Antibody Fv designs against a bacterial anticodon-binding domain-containing protein

The target was a bacterial anticodon-binding domain-containing protein.

Target sequence: MVHRAIFGSFERFIGILIEHYAGAFPTWLAPVQARVLPISQKHEEYARLVWERLRAARVRAELDDRNEKLGYRIRDAQVRKVPYMFVVGERERQASAVSVRHRTEEDLGAVPLDTVLADLAREIGTRAAVLTVGRS

Starting Fv, with heavy (H:) and light (L:) chains each numbered sequentially: VH: EVQLQQSGAELVKAGASVKLSCPASGLDIKDHSMHWVKQRPEQGLEWIGRIFAYYGRKKFDPKFQGKATITADTSSNTAYLQLSSLTSEDTAVYYCARLPIFYDAYWGQGTTLTVSS VL: DIQMTQSSSSFSVSLGDRVTITCKATEDIYELLAWYQQKPGSAPRLLISGSDSLETGVPSRFSGSGSGKDYTLSITSLQTEDVATYYCQQKYKTMITFGGGTKLEIK

Co-folded model of the target and the binder:
Amino acid sequence: MVHRAIFGSFERFIGILIEHYAGAFPTWLAPVQARVLPISQKHEEYARLVWERLRAARVRAELDDRNEKLGYRIRDAQVRKVPYMFVVGERERQASAVSVRHRTEEDLGAVPLDTVLADLAREIGTRAAVLTVGRS
Amino acid sequence: EVQLQQSGAELVKAGASVKLSCPASGLDIKDHSMHWVKQRPEQGLEWIGRIFAYYGRKKFDPKFQGKATITADTSSNTAYLQLSSLTSEDTAVYYCARLPIFYDAYWGQGTTLTVSS
Amino acid sequence: DIQMTQSSSSFSVSLGDRVTITCKATEDIYELLAWYQQKPGSAPRLLISGSDSLETGVPSRFSGSGSGKDYTLSITSLQTEDVATYYCQQKYKTMITFGGGTKLEIK
């Protein structure tokens, strides 16, 4: 039997997944499942809390607290096909919530953090093909 | 190549309903929010609402609640706008569109609706 | 809801002019703003996304800028094909809103 030796089986598998999903992986397969984006530097403490809660729930999350405008950071996450962006400002901090954006450009508004965590755990655990956070 | 090929002009009597269609090609409407925008003669653009067909989620400007219904048929890749209880205020061009901030935008050519008394 | 105000409904302009069109939001929209050009009888055309990103095929004489609540679209060296109505649009909130439009007229 002749094996394909040009690529390792792992790299070939990754290439097939990228082609199948066009880089827009379902959340359970996504290398980065969510980004947390503080609106400004004064919201970084709350953003870190949200990010830590996501990590504790075993979500592959990044904290995007770069000194860049919010619009740039949202665009960067969308270009990278990150399933979820959790935007946090003062309103979200006071409500213990996050503003949920999907990579499909849908803005769901503020959703309580506990609801987001529960929705994400269900979406990942069921290997859902669709983005479900904030639906209920 | 993305195209939004809206249905042709409509002349409809006051009090009736109309359903406008927006067949899409070059994109899967299941994966994008599809928007409807009203423009009265010599007036600006008014957002009516949108549908994200994958979830069945809809959002409307409050002034169009009860007037407009937005639906989609993913098997025919077509978005629809239904307007009920038509009045002269509904005489306008209606656009379907994909309205991104960061990605390619696509507008249909518009459907002219004329409501006669 | 976020309201978008374009302070001038029309400008009389001359070819070659530098034209600046303004758009003001009722709250911060974090550069999540687009500019559209519309000619009579045609659908709007996207010119600028993300407040300052020029779309493919749009002449380099168009530019966008702004932050917070205040945004501008600039046209350097106005051409005859630039005679149109220009709209701003925010997409920071789910409820998309447009400015009232600014019409450019020659002379």
């Amino acid at each position: 039997m002749v094996h394909r030796a040009i690529f390792g089986s792992f790299e070939r598998f990754i290439g097939i997944l990228i082609e199948h999903y066009a880089g827009a992986f379902p959340t359970w397969l996504a290398p980065v499942q969510a980004r947390v984006l503080p609106i400004s530097q004064k919201h970084e403490e709350y953003a870190r809390l949200v990010w830590e809660r996501l990590r504790a729930a075993r979500v592959r999350a990044e904290l995007d607290d770069r000194n860049e405008k919010l619009g740039y950071r949202i665009r960067d996450a969308q270009v990278r096909k990150v399933p979820y962006m959790f935007v946090v400002g003062e309103r979200e901090r006071q409500a213990s919530a996050v503003s949920v954006r999907h990579r499909t450009e849908e803005d769901l508004g503020a959703v309580p953090l506990d609801t987001v965590l529960a929705d994400l755990a269900r979406e990942i655990g069921t290997r859902a093909a669709v983005l479900t956070v904030g639906r209920s | 190549e993305v195209q939004l090929q809206q249905s042709g002009a409509e002349l409809v009597k006051a009090g009736a309903s109309v359903k406008l269609s927006c067949p899409a090609s070059g994109l899967d409407i299941k994966d994008h929010s599809m928007h409807w925008v009203k423009q009265r003669p010599e007036q600006g653009l008014e957002w009516i609402g949108r549908i994200f067909a994958y979830y069945g989620r809809k959002k409307f400007d409050p002034k169009f609640q009860g007037k407009a219904t937005i639906t989609a048929d993913t098997s025919s890749n077509t978005a629809y706008l239904q307007l009920s209880s038509l009045t002269s205020e509904d005489t306008a061009v209606y656009y379907c569109a994909r309205l991104p901030i960061f990605y390619d935008a696509y507008w249909g050519q518009g459907t002219t609706l004329t409501v006669s008394s | 809801d976020i309201q978008m105000t374009q302070s001038s409904s029309s400008f009389s302009v001359s070819l070659g002019d530098r034209v600046t069109i303004t758009c003001k939001a009722t709250e911060d929209i974090y550069e999540l703003l687009a500019w559209y050009q519309q000619k009579p009888g045609s659908a709007p055309r996207l010119l600028i996304s993300g407040s300052d990103s020029l779309e493919t095929g749009v002449p380099s004489r168009f530019s966008g800028s702004g932050s917070g609540k205040d945004y501008t679209l600039s046209i350097t060296s106005l051409q005859t094909e630039d005679v149109a109505t220009y709209y701003c649009q925010q997409k920071y909130k789910t409820m998309i809103t447009f400015g009232g439009g600014t019409k450019l007229e020659i002379k």

Every structure and outcome here reflects how a prediction model saw the interface, and none was measured in the lab.

The first mutant changed L:Gly50 to Leu in CDR-L2 and was inferior by the score. The glycine had made no lasting contact with the target, and with leucine the complex could not be placed reliably. There may have been too little room for a bulky side chain near the target helix carrying Gly71 and Arg75.

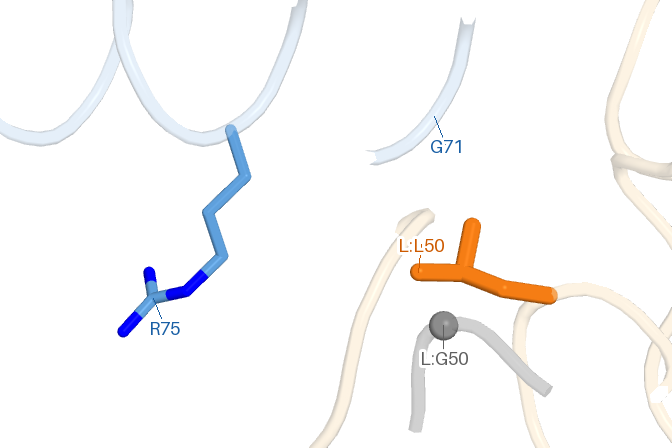
L:Gly50 to Leu near target Gly71 and Arg75, with the old residue in gray, the new one in orange and the target in blue. Throughout, dashed lines are the polar contacts of just the one model drawn; some don't hold up in repeat predictions, and the text doesn't count them.

Changing H:Tyr55 to Leu in CDR-H2 made the modelled interaction stronger. The tyrosine had lain against target His102, Leu131 and Arg135, with hydrogen bonds to the latter two. Leucine rested on Thr132 and Arg135 instead. H:Arg57 gained a hydrogen bond to the backbone of target Gly134, while H:Arg98 lost its salt bridge to Glu105. A smaller nonpolar side chain perhaps let the target's C-terminal loop settle better against CDR-H2. This mutant became the parent sequence.

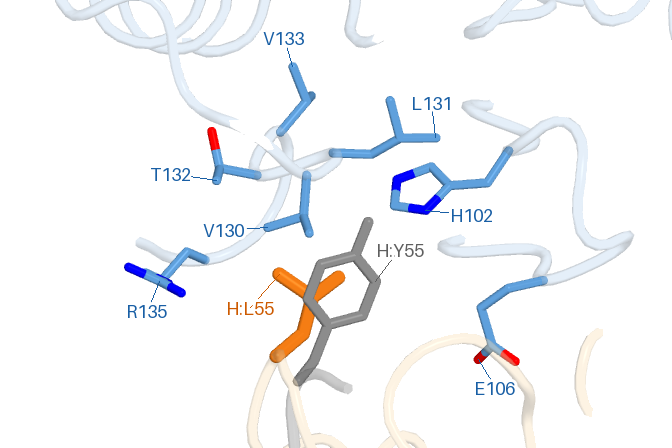
H:Tyr55 to Leu among target His102, Leu131, Thr132 and Arg135.

With H:Leu55 changed to Ser, the Fv was expected to be a weaker binder. No dependable binding arrangement emerged, probably because a small polar side chain could not replace the leucine's nonpolar contact with target Thr132 and Arg135. Leucine stayed.

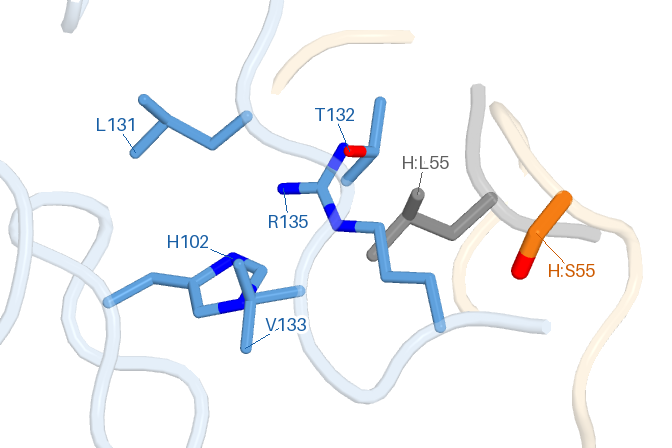
H:Leu55 to Ser beside target Thr132 and Arg135.

The change of L:Tyr30 to Ile in CDR-L1 left the modelled interaction much weaker. The tyrosine had sat against target Ile39 and Leu70, and without it the position of the Fv was uncertain. Isoleucine is also hydrophobic, so this patch seemed to need the reach or flat face of the ring. The change was dropped.

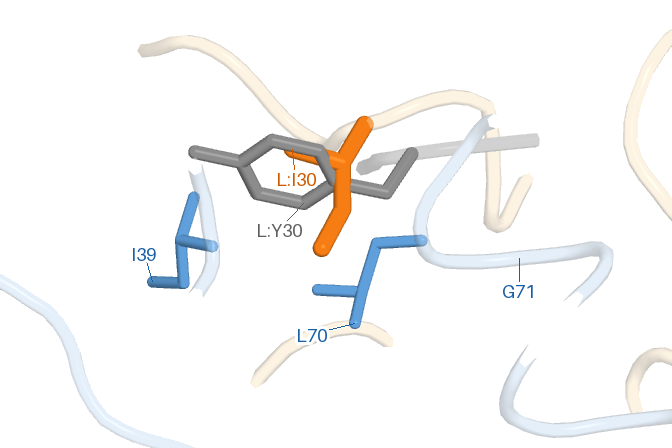
L:Tyr30 to Ile next to target Ile39, Leu70 and Gly71.

H:Tyr54 to Glu, in CDR-H2, was about level with the parent sequence by the score. Tyrosine had touched target Val130 and hydrogen-bonded to Arg135. Glutamate kept the Val130 contact but lost the hydrogen bond and formed no salt bridge in its place. The ring appeared dispensable in this background, but the parent sequence was retained.

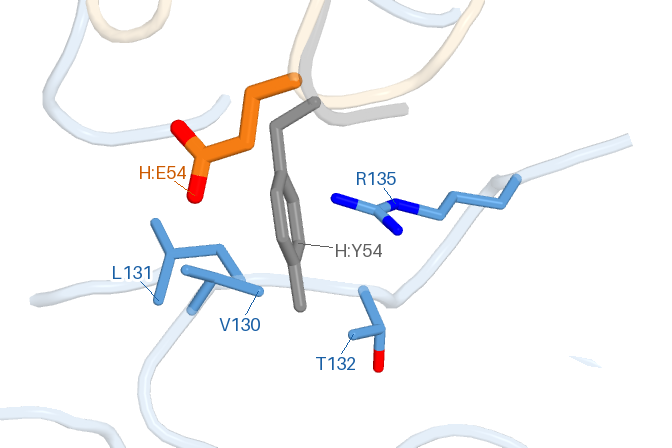
H:Tyr54 to Glu near target Val130 and Arg135.

A mutant with H:Ser33 changed to Ala in CDR-H1 was superior by the score. The serine's hydrogen bond to target Glu106 disappeared, and alanine made no persistent contact of its own, but H:Phe52 came to lie against target His102. The hydrogen bond may have been worth little, since a hydroxyl must shed water to form one, and removing it may have eased the neighbouring fit. Alanine was carried forward.

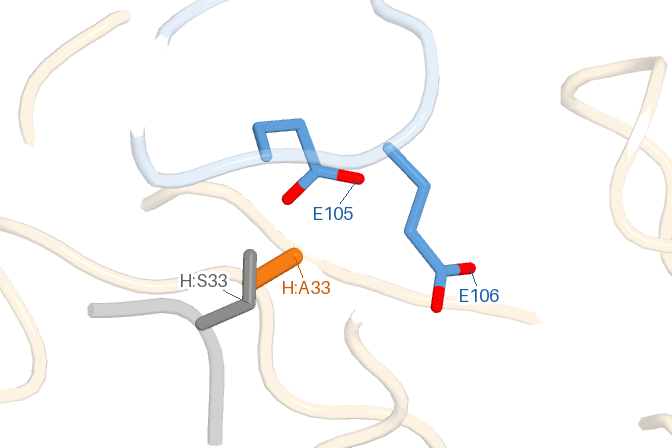
H:Ser33 to Ala beside target Glu105 and Glu106.

One mutant combined H:Asp31 to Glu and H:His32 to Tyr in CDR-H1, H:Arg57 to Gln in CDR-H2, and H:Tyr103 to Phe in CDR-H3. It was expected to be a much stronger binder. The old residues at H:31 and H:32 had only grazed target Thr104, whereas the longer H:Glu31 reached Val130 and the larger H:Tyr32 rested on Thr104. H:Gln57 kept the arginine's hydrogen bond to the Gly134 backbone but not the one to the Leu108 backbone. H:Phe103 gave up the tyrosine's hydrogen bond to the Gln78 backbone, stayed against that residue, and added both packing and a backbone hydrogen bond with Glu105.

Elsewhere, H:His35 gained a hydrogen bond to target Glu106, and H:Tyr54 settled against Arg135. Closer packing around the target's Thr104 to Glu106 loop was a plausible cause of the gain, though no single change could be credited. All four entered the parent sequence.

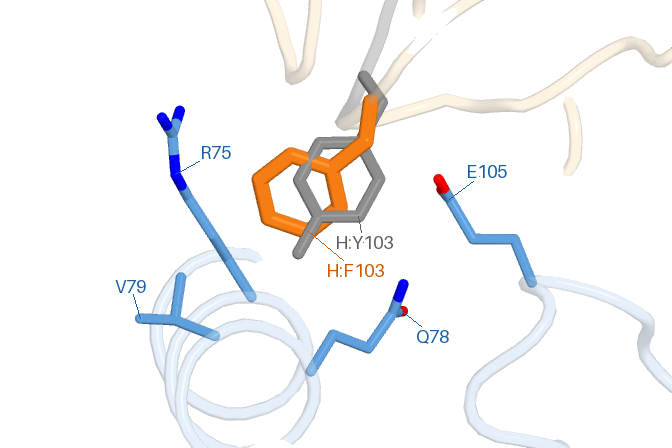
H:Tyr103 to Phe near target Arg75, Gln78 and Glu105.

Changing H:Lys30 to Ile in CDR-H1 left the modelled interaction essentially unchanged. Lysine had no regular partner on the target, and isoleucine only brushed Val130. The position was probably too peripheral for added hydrophobicity to matter, and lysine was kept.

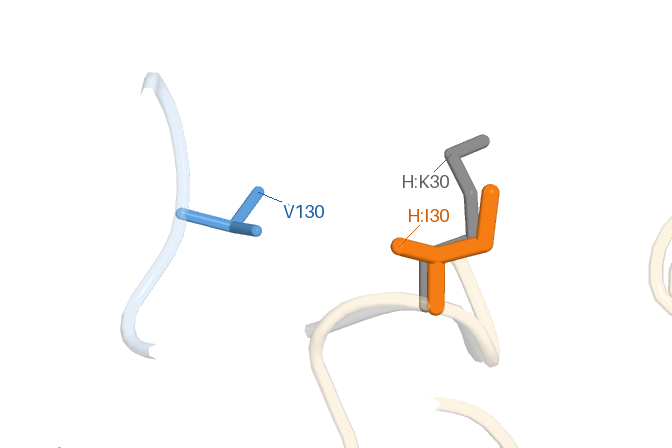
H:Lys30 to Ile near target Val130.

H:Ile101 to Leu, in CDR-H3, gave a mutant expected to be a weaker binder. Both residues hydrogen-bonded to target Glu105 through their backbone, so the differences lay elsewhere. H:Glu31 left Val130, and H:Tyr54 lost its packing and hydrogen bond with Arg135 while picking up Leu131. Isoleucine's branch near the backbone may have helped hold the loop's shape, though the local contacts did not explain the result. Isoleucine remained.

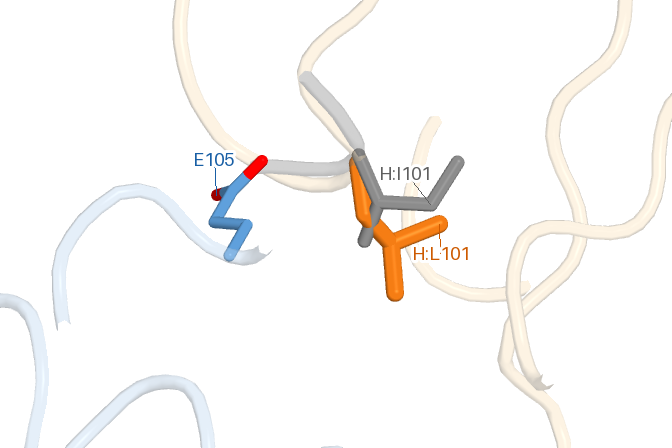
H:Ile101 to Leu beside target Glu105.

When L:Ser53 was changed to Asp in CDR-L2, the mutant and the parent sequence were roughly equal by the score. Serine's hydrogen bond to target Arg75 gave way to packing and a salt bridge with the same residue. The cost of stripping water from the charged pair may have cancelled its benefit. The change was not adopted.

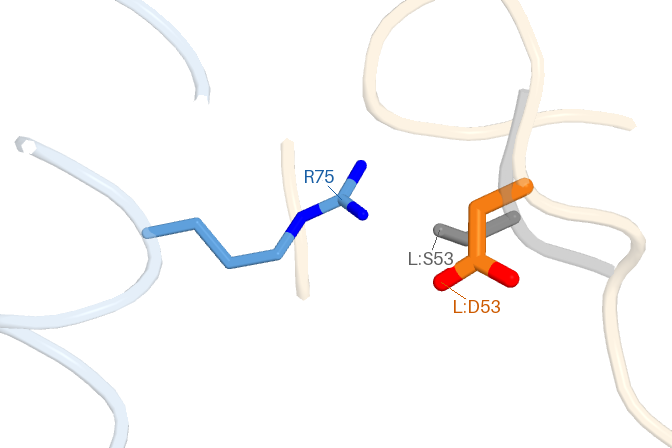
L:Ser53 to Asp next to target Arg75.

The modelled interaction became much weaker on changing L:Lys91 to Arg in CDR-L3. Lysine had formed a salt bridge with target Glu106 and a hydrogen bond to the Glu105 backbone. Arginine kept the salt bridge but lost that hydrogen bond, and H:Tyr54 lost its packing against Arg135. New backbone hydrogen bonds from L:Arg91 to target Arg101 and from L:Thr94 to Asp107 did not compensate. The site seemed to suit lysine's compact amino group better than a broad guanidinium group, and lysine stayed.

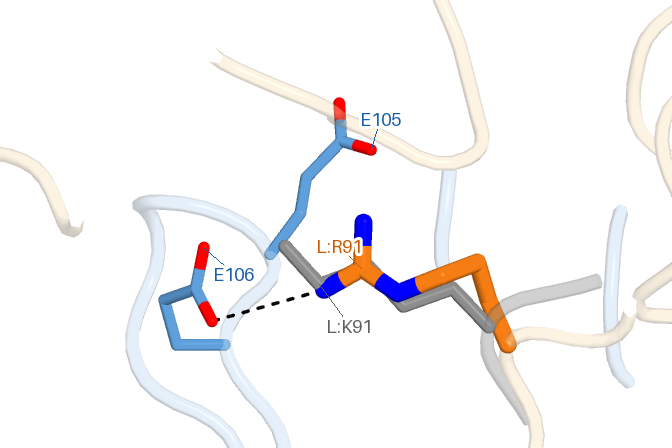
L:Lys91 to Arg beside target Glu105 and Glu106.

A mutant carrying H:Leu55 to Asn was inferior by the score. In the current parent sequence, leucine lay against target Leu108, Thr132 and Arg135, and its backbone hydrogen-bonded to Ser136. Asparagine contacted only Arg135, through packing and a hydrogen bond to its backbone. H:Phe52 and H:Gln57 also gained contacts with that arginine, while H:Glu31 lost Val130, H:Phe52 lost His102 and H:Arg50 lost its bond to the Asp107 backbone. As asparagine is close to leucine in size, this again suggested a preference for a nonpolar side chain. Leucine was retained.

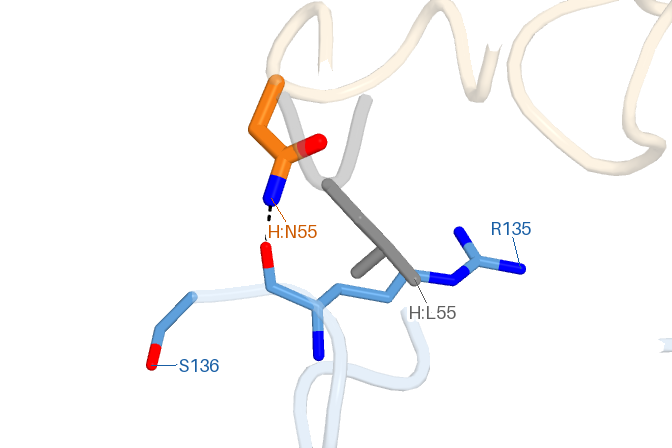
H:Leu55 to Asn near target Arg135 and Ser136, with the old binder laid onto the new pose.

With H:Phe102 changed to Met in CDR-H3, the Fv was expected to be a far weaker binder. The ring had nestled among target Ile74, Arg75, Gln78 and Glu105, with a backbone hydrogen bond to Glu105. Methionine instead met Gly71 and Tyr72, its backbone bonded to Arg75, and the Fv shifted on the target. New contacts arose, including a salt bridge from H:Asp104 to Arg75, but H:Phe52 lost Glu106, H:Arg50 lost Asp107 and H:Glu31 lost Val130. The rigid ring probably anchored the Fv in a way that a flexible chain could not. The change was discarded.

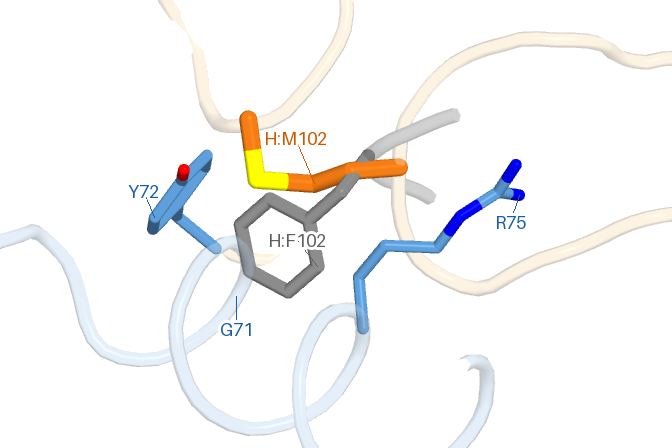
H:Phe102 to Met near target Gly71, Tyr72 and Arg75, with the old binder laid onto the new pose.

Changing H:Pro100 to Lys in CDR-H3 made the modelled interaction weaker. Lysine preserved the proline's contact with target Glu105 and added a salt bridge to it. However, L:Ser53 lost its hydrogen bond to Arg75, and L:Thr94 traded its packing on Asp107 and Leu108 for a backbone hydrogen bond to Asp107. Proline's restraint on the loop may have been worth more than the charge pair, and it was kept.

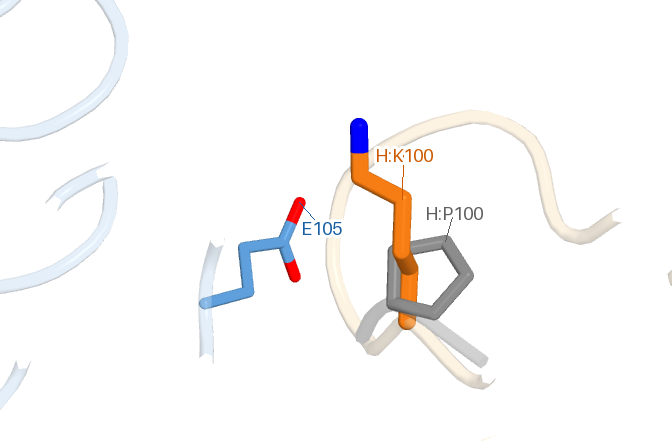
H:Pro100 to Lys beside target Glu105.

The best design overall was the four-change mutant, which also inherited H:Ala33 and H:Leu55. It had a confidently modelled interface and was expected to be a much stronger binder than the starting Fv.

Final sequence: VH: EVQLQQSGAELVKAGASVKLSCPASGLDIKEYAMHWVKQRPEQGLEWIGRIFAYLGQKKFDPKFQGKATITADTSSNTAYLQLSSLTSEDTAVYYCARLPIFFDAYWGQGTTLTVSS VL: DIQMTQSSSSFSVSLGDRVTITCKATEDIYELLAWYQQKPGSAPRLLISGSDSLETGVPSRFSGSGSGKDYTLSITSLQTEDVATYYCQQKYKTMITFGGGTKLEIK

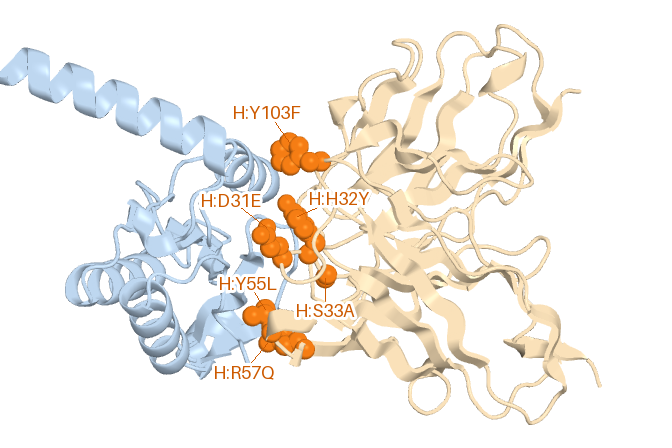
The whole final complex, with the target in pale blue, the binder in pale orange and side chains that differ from the start as orange spheres.

The predictions favored a binder that enclosed the target's Thr104 to Asp107 loop. Glu106 was met by H:Arg50, H:His35, H:Phe52 and L:Lys91, and Glu105 by the backbone of H:101 to H:103. On the neighbouring helix they favored aromatic rings, with H:Phe102 against Ile74, Arg75 and Gln78, and L:Tyr30 against Leu70 and nearby Ile39. At the target's C-terminal loop they preferred the medium-sized, nonpolar H:Leu55 to tyrosine, serine or asparagine. They also favored alanine at H:33 and, as a set, H:Glu31, H:Tyr32, H:Gln57 and H:Phe103.

They argued against a bulky residue at L:50 and against replacing H:Pro100, and even conservative swaps at H:Ile101 and L:Lys91 were costly in the models. The changes tried at H:30, H:54 and L:53 made little difference, and neither salt bridge introduced at L:53 or H:100 improved predicted binding.